# Nanobody substitutions against SixA

The target is the phosphohistidine phosphatase SixA: MKLYLVHHGEARSKEEDPDRNLTEKGLEDVRRVVAYASRHMEIRPAQIIHSGKTRAKQTADVWAENLKPSRGIIAMEYLNPMDNPAVWAERVSDAGDDLMLVGHLPHIKRMTSLLLCGNPDNAIVNFQNGGIVCLSREENGNWAVCWFILPSMVS

The starting nanobody, numbered sequentially like the target, is: QVQLQESGGGLVQAGGSLRLSCAASGSISRILSMGWYRQAPGKQRELVAAIKRSGRTYYANSVKGRFTISRDNAANTVYLQMNSLKPEDTAVYYCNVFGLGGDRQSGDYWGQGTQVTVSS

Modelled complex:
Amino acid sequence: MKLYLVHHGEARSKEEDPDRNLTEKGLEDVRRVVAYASRHMEIRPAQIIHSGKTRAKQTADVWAENLKPSRGIIAMEYLNPMDNPAVWAERVSDAGDDLMLVGHLPHIKRMTSLLLCGNPDNAIVNFQNGGIVCLSREENGNWAVCWFILPSMVS
Amino acid sequence: QVQLQESGGGLVQAGGSLRLSCAASGSISRILSMGWYRQAPGKQRELVAAIKRSGRTYYANSVKGRFTISRDNAANTVYLQMNSLKPEDTAVYYCNVFGLGGDRQSGDYWGQGTQVTVSS
């Protein structure tokens, strides 16, 4: 089972934009990562799930436009920046289908650390706005990093 | 559409036991897990225990060894046996059902909550 963890693209500050829409750079960074990843990786999540925050939804929409997940795109709880990472870590542990989650720091970083080493507070993977990390769950329930793609890595 | 009804809360002295139950009704397809969350006054809601369709369980560290989650698939009911209760277990306990499916069937469903009060 593959799990794709996506950090939303760069967003405007709350002072500039109360809804914190993606910046032009943030949207372009997400588009570049989507194009590169789609060309070089096999990415077939059954569903794309996001926090419901505007910046996460806008990022998820760019991925969904390219990937066209069979079960669509949906907002769910417990993907906000300060949410307990154990909630989604437990949800994905028995998920049968590949999933993409579009969320926030520190949550997705803490979730990644929890899955990989059992401790959400050990820093293992660094995310960038608009970046993606692919994790795999083995039959024994152990998790591993497959790959990651960050906007700074692609032209 | 899923509806959840909790029962079994109440007042108990420290060291005592309670058993919570939660019956699920309605359209229940693609349920991945059932479980219990709790919220103490002035605190955020926290995951206490969950049980997967596979039977695999999760417990928060604060309750391991004291709480046991189980389910009756035929009755669509989940139970939380709470032993060796401490005053810090005082909270409203919420039943939760989580599922993934199409847009209309994915998400969290919550009970109304049942109060557990542990006196010292």
């Amino acid at each position: 089972m593959k799990l794709y963890l996506v950090h939303h693209g760069e967003a405007r500050s709350k002072e500039e934009d109360p809804d914190r829409n993606l910046t032009e750079k943030g949207l372009e960074d997400v588009r570049r990562v989507v194009a590169y990843a789609s060309r070089h990786m096999e990415i077939r999540p059954a569903q794309i799930i996001h926090s419901g925050k505007t910046r996460a939804k806008q990022t998820a929409d760019v991925w969904a436009e390219n990937l066209k997940p069979s079960r669509g795109i949906i907002a769910m709880e417990y993907l906000n920046p300060m949410d307990n990472p154990a909630v989604w870590a437990e949800r994905v542990s028995d998920a049968g289908d590949d999933l993409m989650l579009v969320g926030h720091l520190p949550h997705i970083k803490r979730m990644t650390s929890l899955l990989l080493c059992g401790n959400p507070d050990n820093a293992i993977v660094n995310f960038q706005n608009g970046g993606i990390v692919c994790l795999s769950r083995e039959e024994n329930g152990n998790w591993a990093v497959c790959w990651f793609i960050l906007p700074s890595m692609v032209s | 559409q899923v509806q959840l009804q909790e029962s079994g809360g109440g007042l108990v002295q420290a060291g005592g036991s309670l058993r919570l139950s939660c019956a699920a009704s309605g359209s229940i397809s693609r349920i991945l897990s059932m479980g219990w969350y709790r919220q103490a006054p002035g605190k955020q809601r926290e995951l206490v225990a969950a049980i997967k369709r596979s039977g695999r369980t999760y417990y928060a560290n604060s309750v391991k060894g004291r709480f046991t989650i189980s389910r009756d698939n035929a009755a669509n009911t989940v139970y939380l046996q709470m032993n060796s209760l401490k005053p810090e277990d005082t909270a409203v306990y919420y039943c939760n059902v989580f599922g993934l499916g199409g847009d209309r069937q994915s998400g969290d469903y919550w009970g109304q909550g049942t109060q557990v009060t542990v006196s010292s």

Every structure and outcome here is a prediction; none comes from a binding measurement.

## S54G+F98L+G102R

What happens when one CDR2 and two CDR3 positions change together?

Result: The variant is predicted to bind far worse than the start, the initial incumbent. Binder S54 had hydrogen-bonded to target D94, F98 lay against target M76, W88 and R91, and G102 grazed target Q47. The variant cannot be placed reliably, so the lost hydroxyl, lost ring and added bulk all remain suspects.

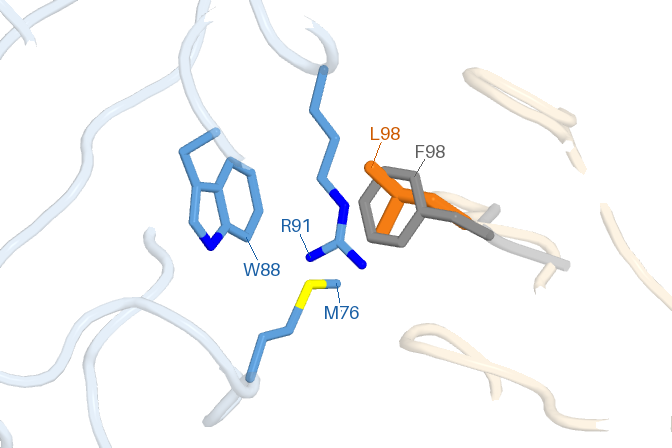
F98L beside target M76, W88 and R91, with the old side chain gray, the new one orange and target residues blue. Here and below, any dashes link polar atoms that lie close in one sampled model; only those that persist from model to model count as bonds in the text.

## K52Y+R56Y

Can tyrosines replace two basic CDR2 residues?

Result: This pair is predicted to be severely damaging, leaving no dependable pose. Binder K52 had touched target E90 and D94, hydrogen-bonding to the E90 backbone, while R56 formed a salt bridge with D94. Removing positive charge opposite this acidic patch is a plausible cause.

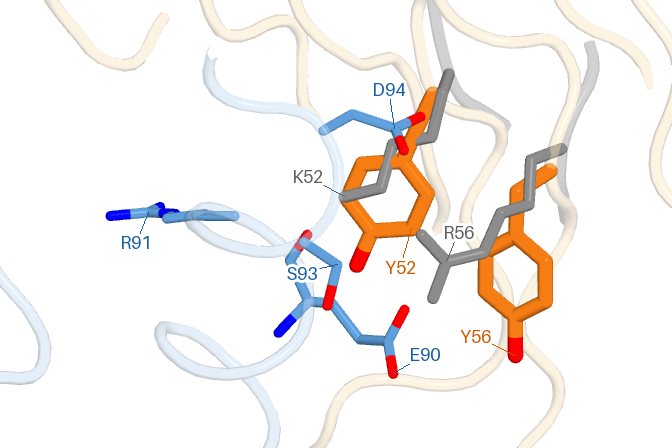
K52Y+R56Y overlaid on the earlier pose, near target E90, R91, S93 and D94.

## F98D+S106V+D108A

What if CDR3 gains one aspartate and loses another, along with a serine?

Result: The model finds binding far less likely and settles on no clear arrangement. Binder F98D puts a charge where a ring met target M76 and W88. S106V removes a hydroxyl from a residue bonded to target Q47. D108A forfeits a salt bridge to target R91, though it also removes a charge near like-charged E77. These effects cannot be separated.

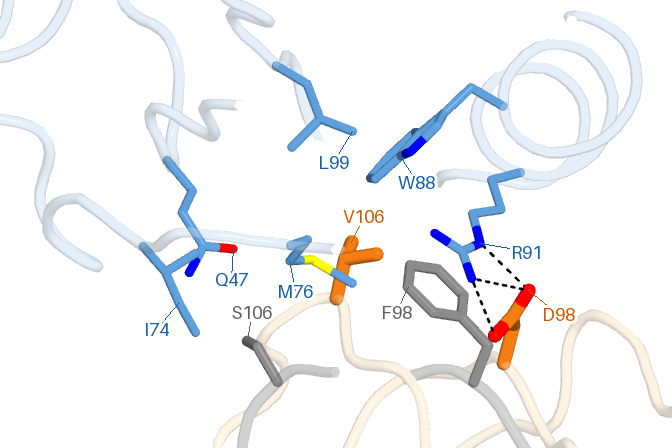
F98D and S106V with target Q47, M76, W88 and R91.

## L32I+K52R+Q105S

How does one conservative substitution in each CDR fare?

Result: The variant is a far better predicted binder and becomes the incumbent. Binder I32 rests against target D94 and A95, and S105 hydrogen-bonds to target Q47; neither predecessor made steady contact. R52 trades lysine's backbone hydrogen bond for a salt bridge with target E90, and lies along S93 and D94.

The pose also shifts. The backbones of binder R53 and S54 now bond to target D94, and that of R104 to target R71. Binder S54 loses its earlier bond to D94, and L100 its packing against target M76 and L99. No single substitution can claim the gain.

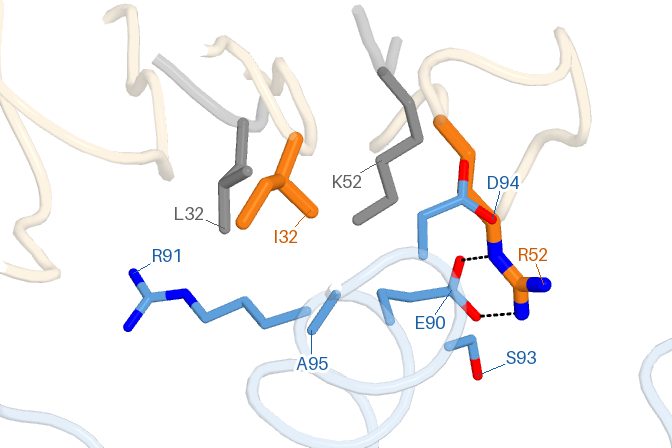
K52R and L32I beside target E90, S93, D94 and A95.

## R53S+G107V

What follows from shrinking a CDR2 residue while enlarging one in CDR3?

Result: The pair is predicted to stabilize the complex, and both are carried forward. Binder S53 keeps the backbone bond to target D94 and adds one through its hydroxyl. Nearby, binder R30 bonds to the D94 backbone and R52 to target S93. V107, like the glycine, only brushes target M76, so the contacts point toward S53 without isolating it.

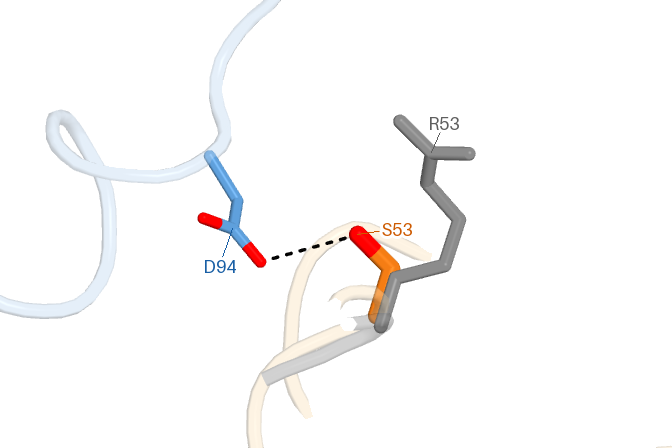
R53S next to target D94.

## S33L+R52L+Y58F

Does a more hydrophobic CDR1 and CDR2 suit this surface?

Result: Predicted binding is far worse, with no reliable placement. Leucine cannot reproduce binder R52's salt bridges to target E90 and D94, or its hydrogen bond to S93. However, Y58, against target A86 and E90, also loses its hydroxyl, and S33, at the edge of target R91, grows considerably.

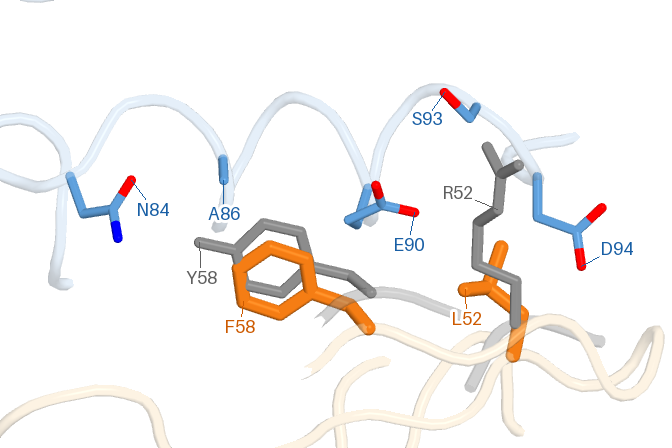
R52L and Y58F near target A86, E90, S93 and D94.

## N96W

Is there room for tryptophan at the base of CDR3?

Result: This substitution alone is predicted to destabilize the complex greatly. Binder N96 had hydrogen-bonded to target R91. Tryptophan lacks the amide oxygen that can accept such a bond and may crowd the site, although the variant's pose is too uncertain to confirm either explanation.

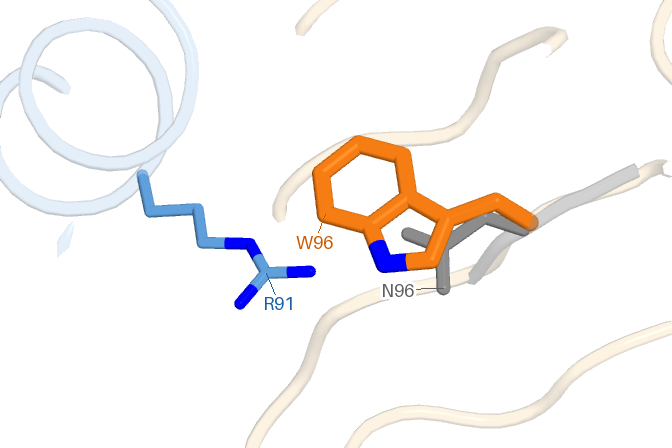
N96W overlaid on the earlier pose, beside target R91.

## S53K+F98G+L100N

What about lysine in CDR2 with glycine and asparagine in CDR3?

Result: The variant is a much poorer predicted binder, without a trustworthy pose. Binder S53K removes the hydroxyl bonded to target D94, and F98G strips the ring from target M76, W88 and R91. L100 had only skimmed target R71 and D97, making its replacement the less obvious suspect.

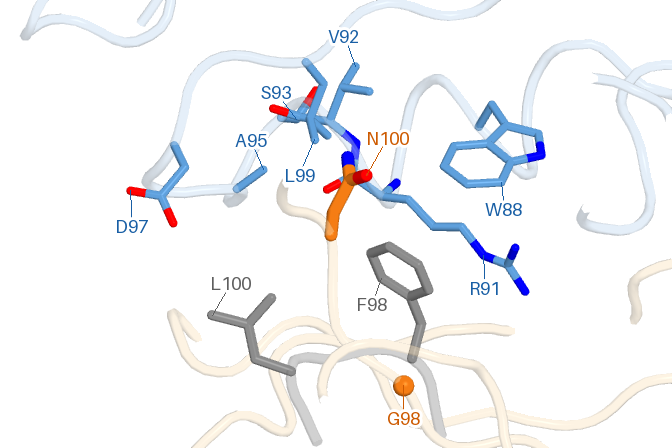
L100N and F98G overlaid on the earlier pose, near target W88, R91, D97 and L99.

## S54T+F98Y+S105P

Can the binder take an extra methyl, an extra hydroxyl and a proline?

Result: Together they are predicted to be highly damaging, and the binding mode becomes uncertain. Threonine may disturb binder S54's hydrogen bonds to target D94, and Y98 adds a polar group to the ring that faced target M76 and W88. Proline removes the S105 hydroxyl that bonded to target Q47 and constrains the loop.

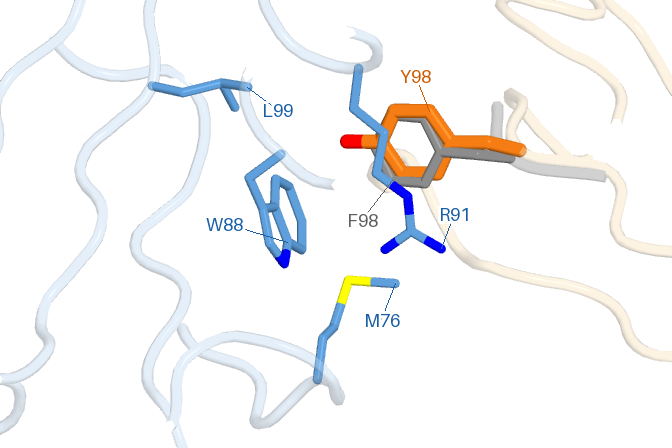
F98Y overlaid on the earlier pose, among target M76, W88, R91 and L99.

## I32L+S105D

What happens if leucine returns to CDR1 and aspartate enters CDR3?

Result: The variant is predicted to bind worse. Binder L32 keeps contact with target A95 but not D94, and D105 loses the hydrogen bond to target Q47. Binder R52 also loses its bonds to target S93 and D94. Moving binder R104's charge away from target R71 apparently does not compensate.

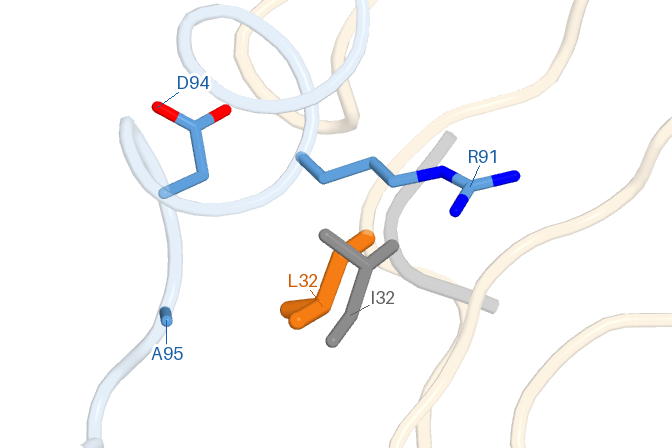
I32L beside target R91, D94 and A95.

## S33V

How does valine compare with serine at this CDR1 position?

Result: Valine is predicted to be advantageous and joins the incumbent. Binder S33 hardly reached target R91, whereas V33 sits against it, probably using the nonpolar stretch of the arginine side chain. Leucine appeared here in a much poorer variant, but with other substitutions, so a size limit is unproven.

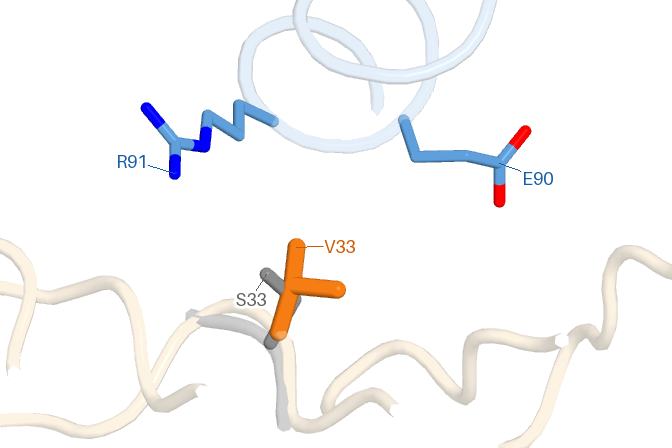
S33V next to target E90 and R91.

## D103S

Does this CDR3 charge matter?

Result: Predicted binding is essentially unchanged, and the incumbent stays. Neither aspartate nor serine at binder position 103 makes lasting contact with the target.

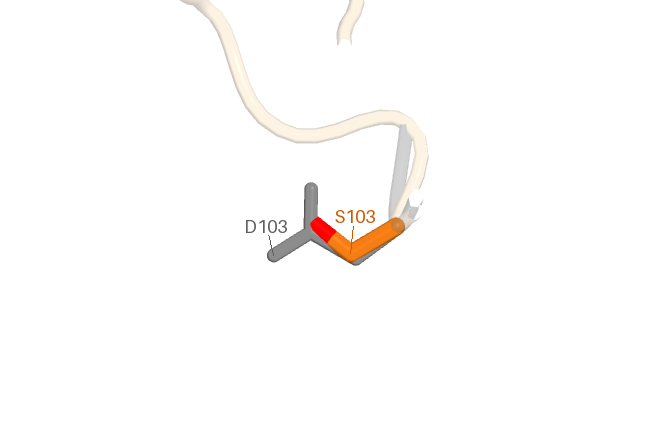
D103S, with no target residue close enough to draw.

## I32L+R52K+S105Q

What if three positions revert to their starting residues?

Result: The variant is less likely to bind, by the model. Binder L32 again loses target D94. K52 keeps the salt bridge to target E90 but loses the one to D94 and the contact with S93, while binder R30 releases the D94 backbone. Q105 bonds to target Q47 and the R71 backbone, so the weakness probably lies around D94.

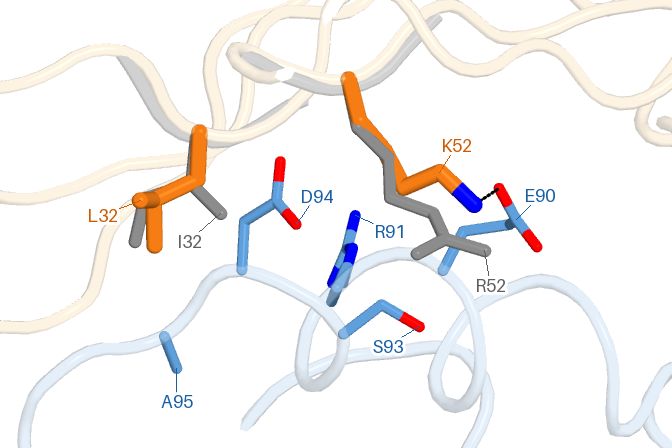
R52K and I32L beside target E90, S93, D94 and A95.

## R104G

Can this CDR3 residue do without its side chain?

Result: Glycine is predicted to be tolerated, with no clear gain, and is not adopted. Binder position 104 bonds to target R71 through its backbone, which glycine preserves.

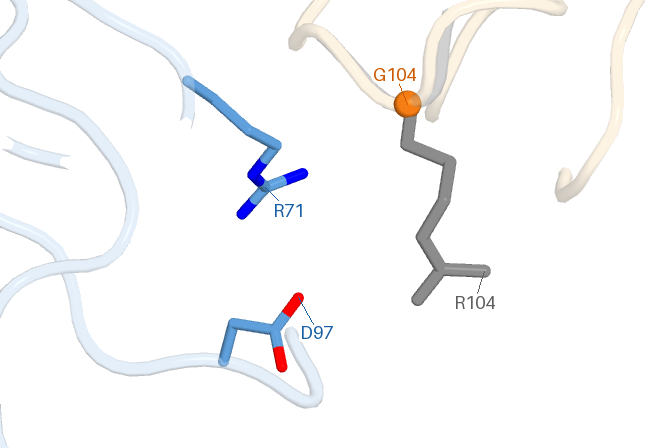
R104G near target R71 and D97.

## I31V

What does trimming a carbon from this CDR1 residue do?

Result: The model sees little difference, so the incumbent stands. Neither I31 nor V31 of the binder consistently engages the target.

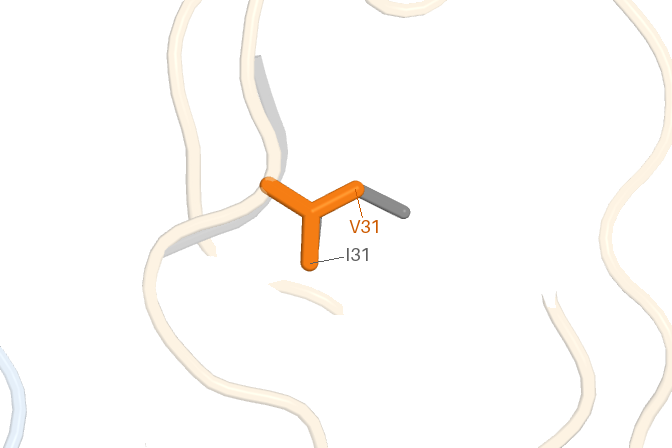
I31V, with no target residue near enough to show.

## D103S+R104G+S106V

How do three closely spaced CDR3 substitutions combine?

Result: They are predicted to be roughly neutral and are not kept. Binder S103 takes over the backbone bond to target R71 as G104 recedes. V106 loses serine's side-chain bond to target Q47, but retains the backbone bond and leans against target I49, perhaps an even exchange.

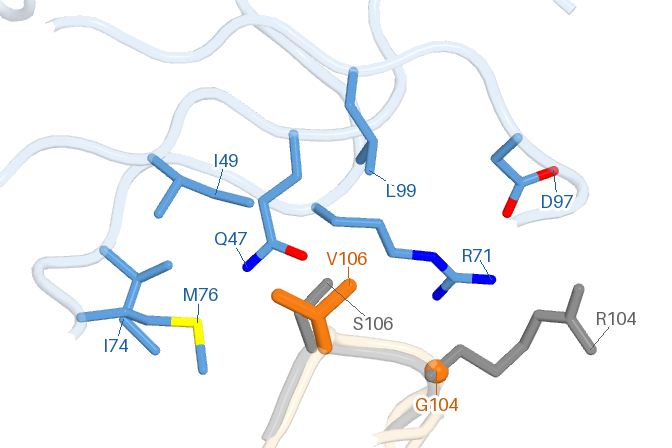
S106V and R104G near target Q47, I49 and R71.

## What SixA wants from a binder

The best design carries L32I+S33V+K52R+R53S+Q105S+G107V and is predicted to bind far better than the start, with a confidently modelled interface: QVQLQESGGGLVQAGGSLRLSCAASGSISRIIVMGWYRQAPGKQRELVAAIRSSGRTYYANSVKGRFTISRDNAANTVYLQMNSLKPEDTAVYYCNVFGLGGDRSSVDYWGQGTQVTVSS

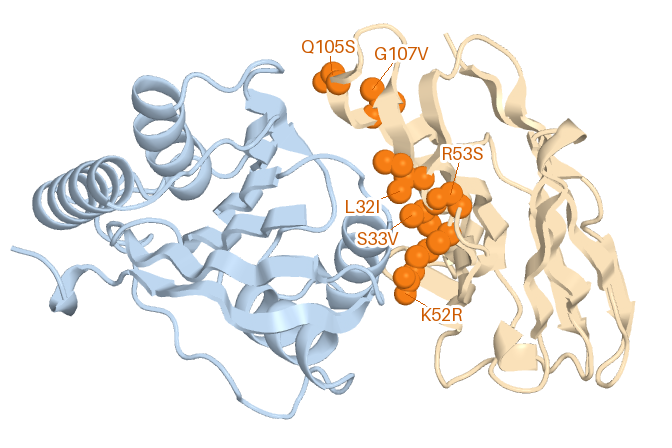
The whole final complex, target pale blue and binder pale orange, with side chains that differ from the start as orange spheres.

The predictions favor surrounding the acidic helix face at target E90 and D94. The binder does this with arginine at 52, serines at 53 and 54, isoleucine at 32 and a bond from R30. Around target R91, they favor binder valine at 33 and asparagine at 96, the positions where single substitutions made a difference, alongside the D108 salt bridge.

Binder F98 covers target M76 and W88, while Y37, L47, Y58 and W110 provide packing across target Y78, A86 and V87. At binder 105, serine or glutamine can hydrogen-bond to target Q47. Binder positions 31, 103, 104 and 106 accept the alternatives tried.

The predictions argue against tryptophan at binder 96. They also discourage losing the positive charge at 52, replacing F98 or restoring leucine at 32, although those changes were only tested in combination with others.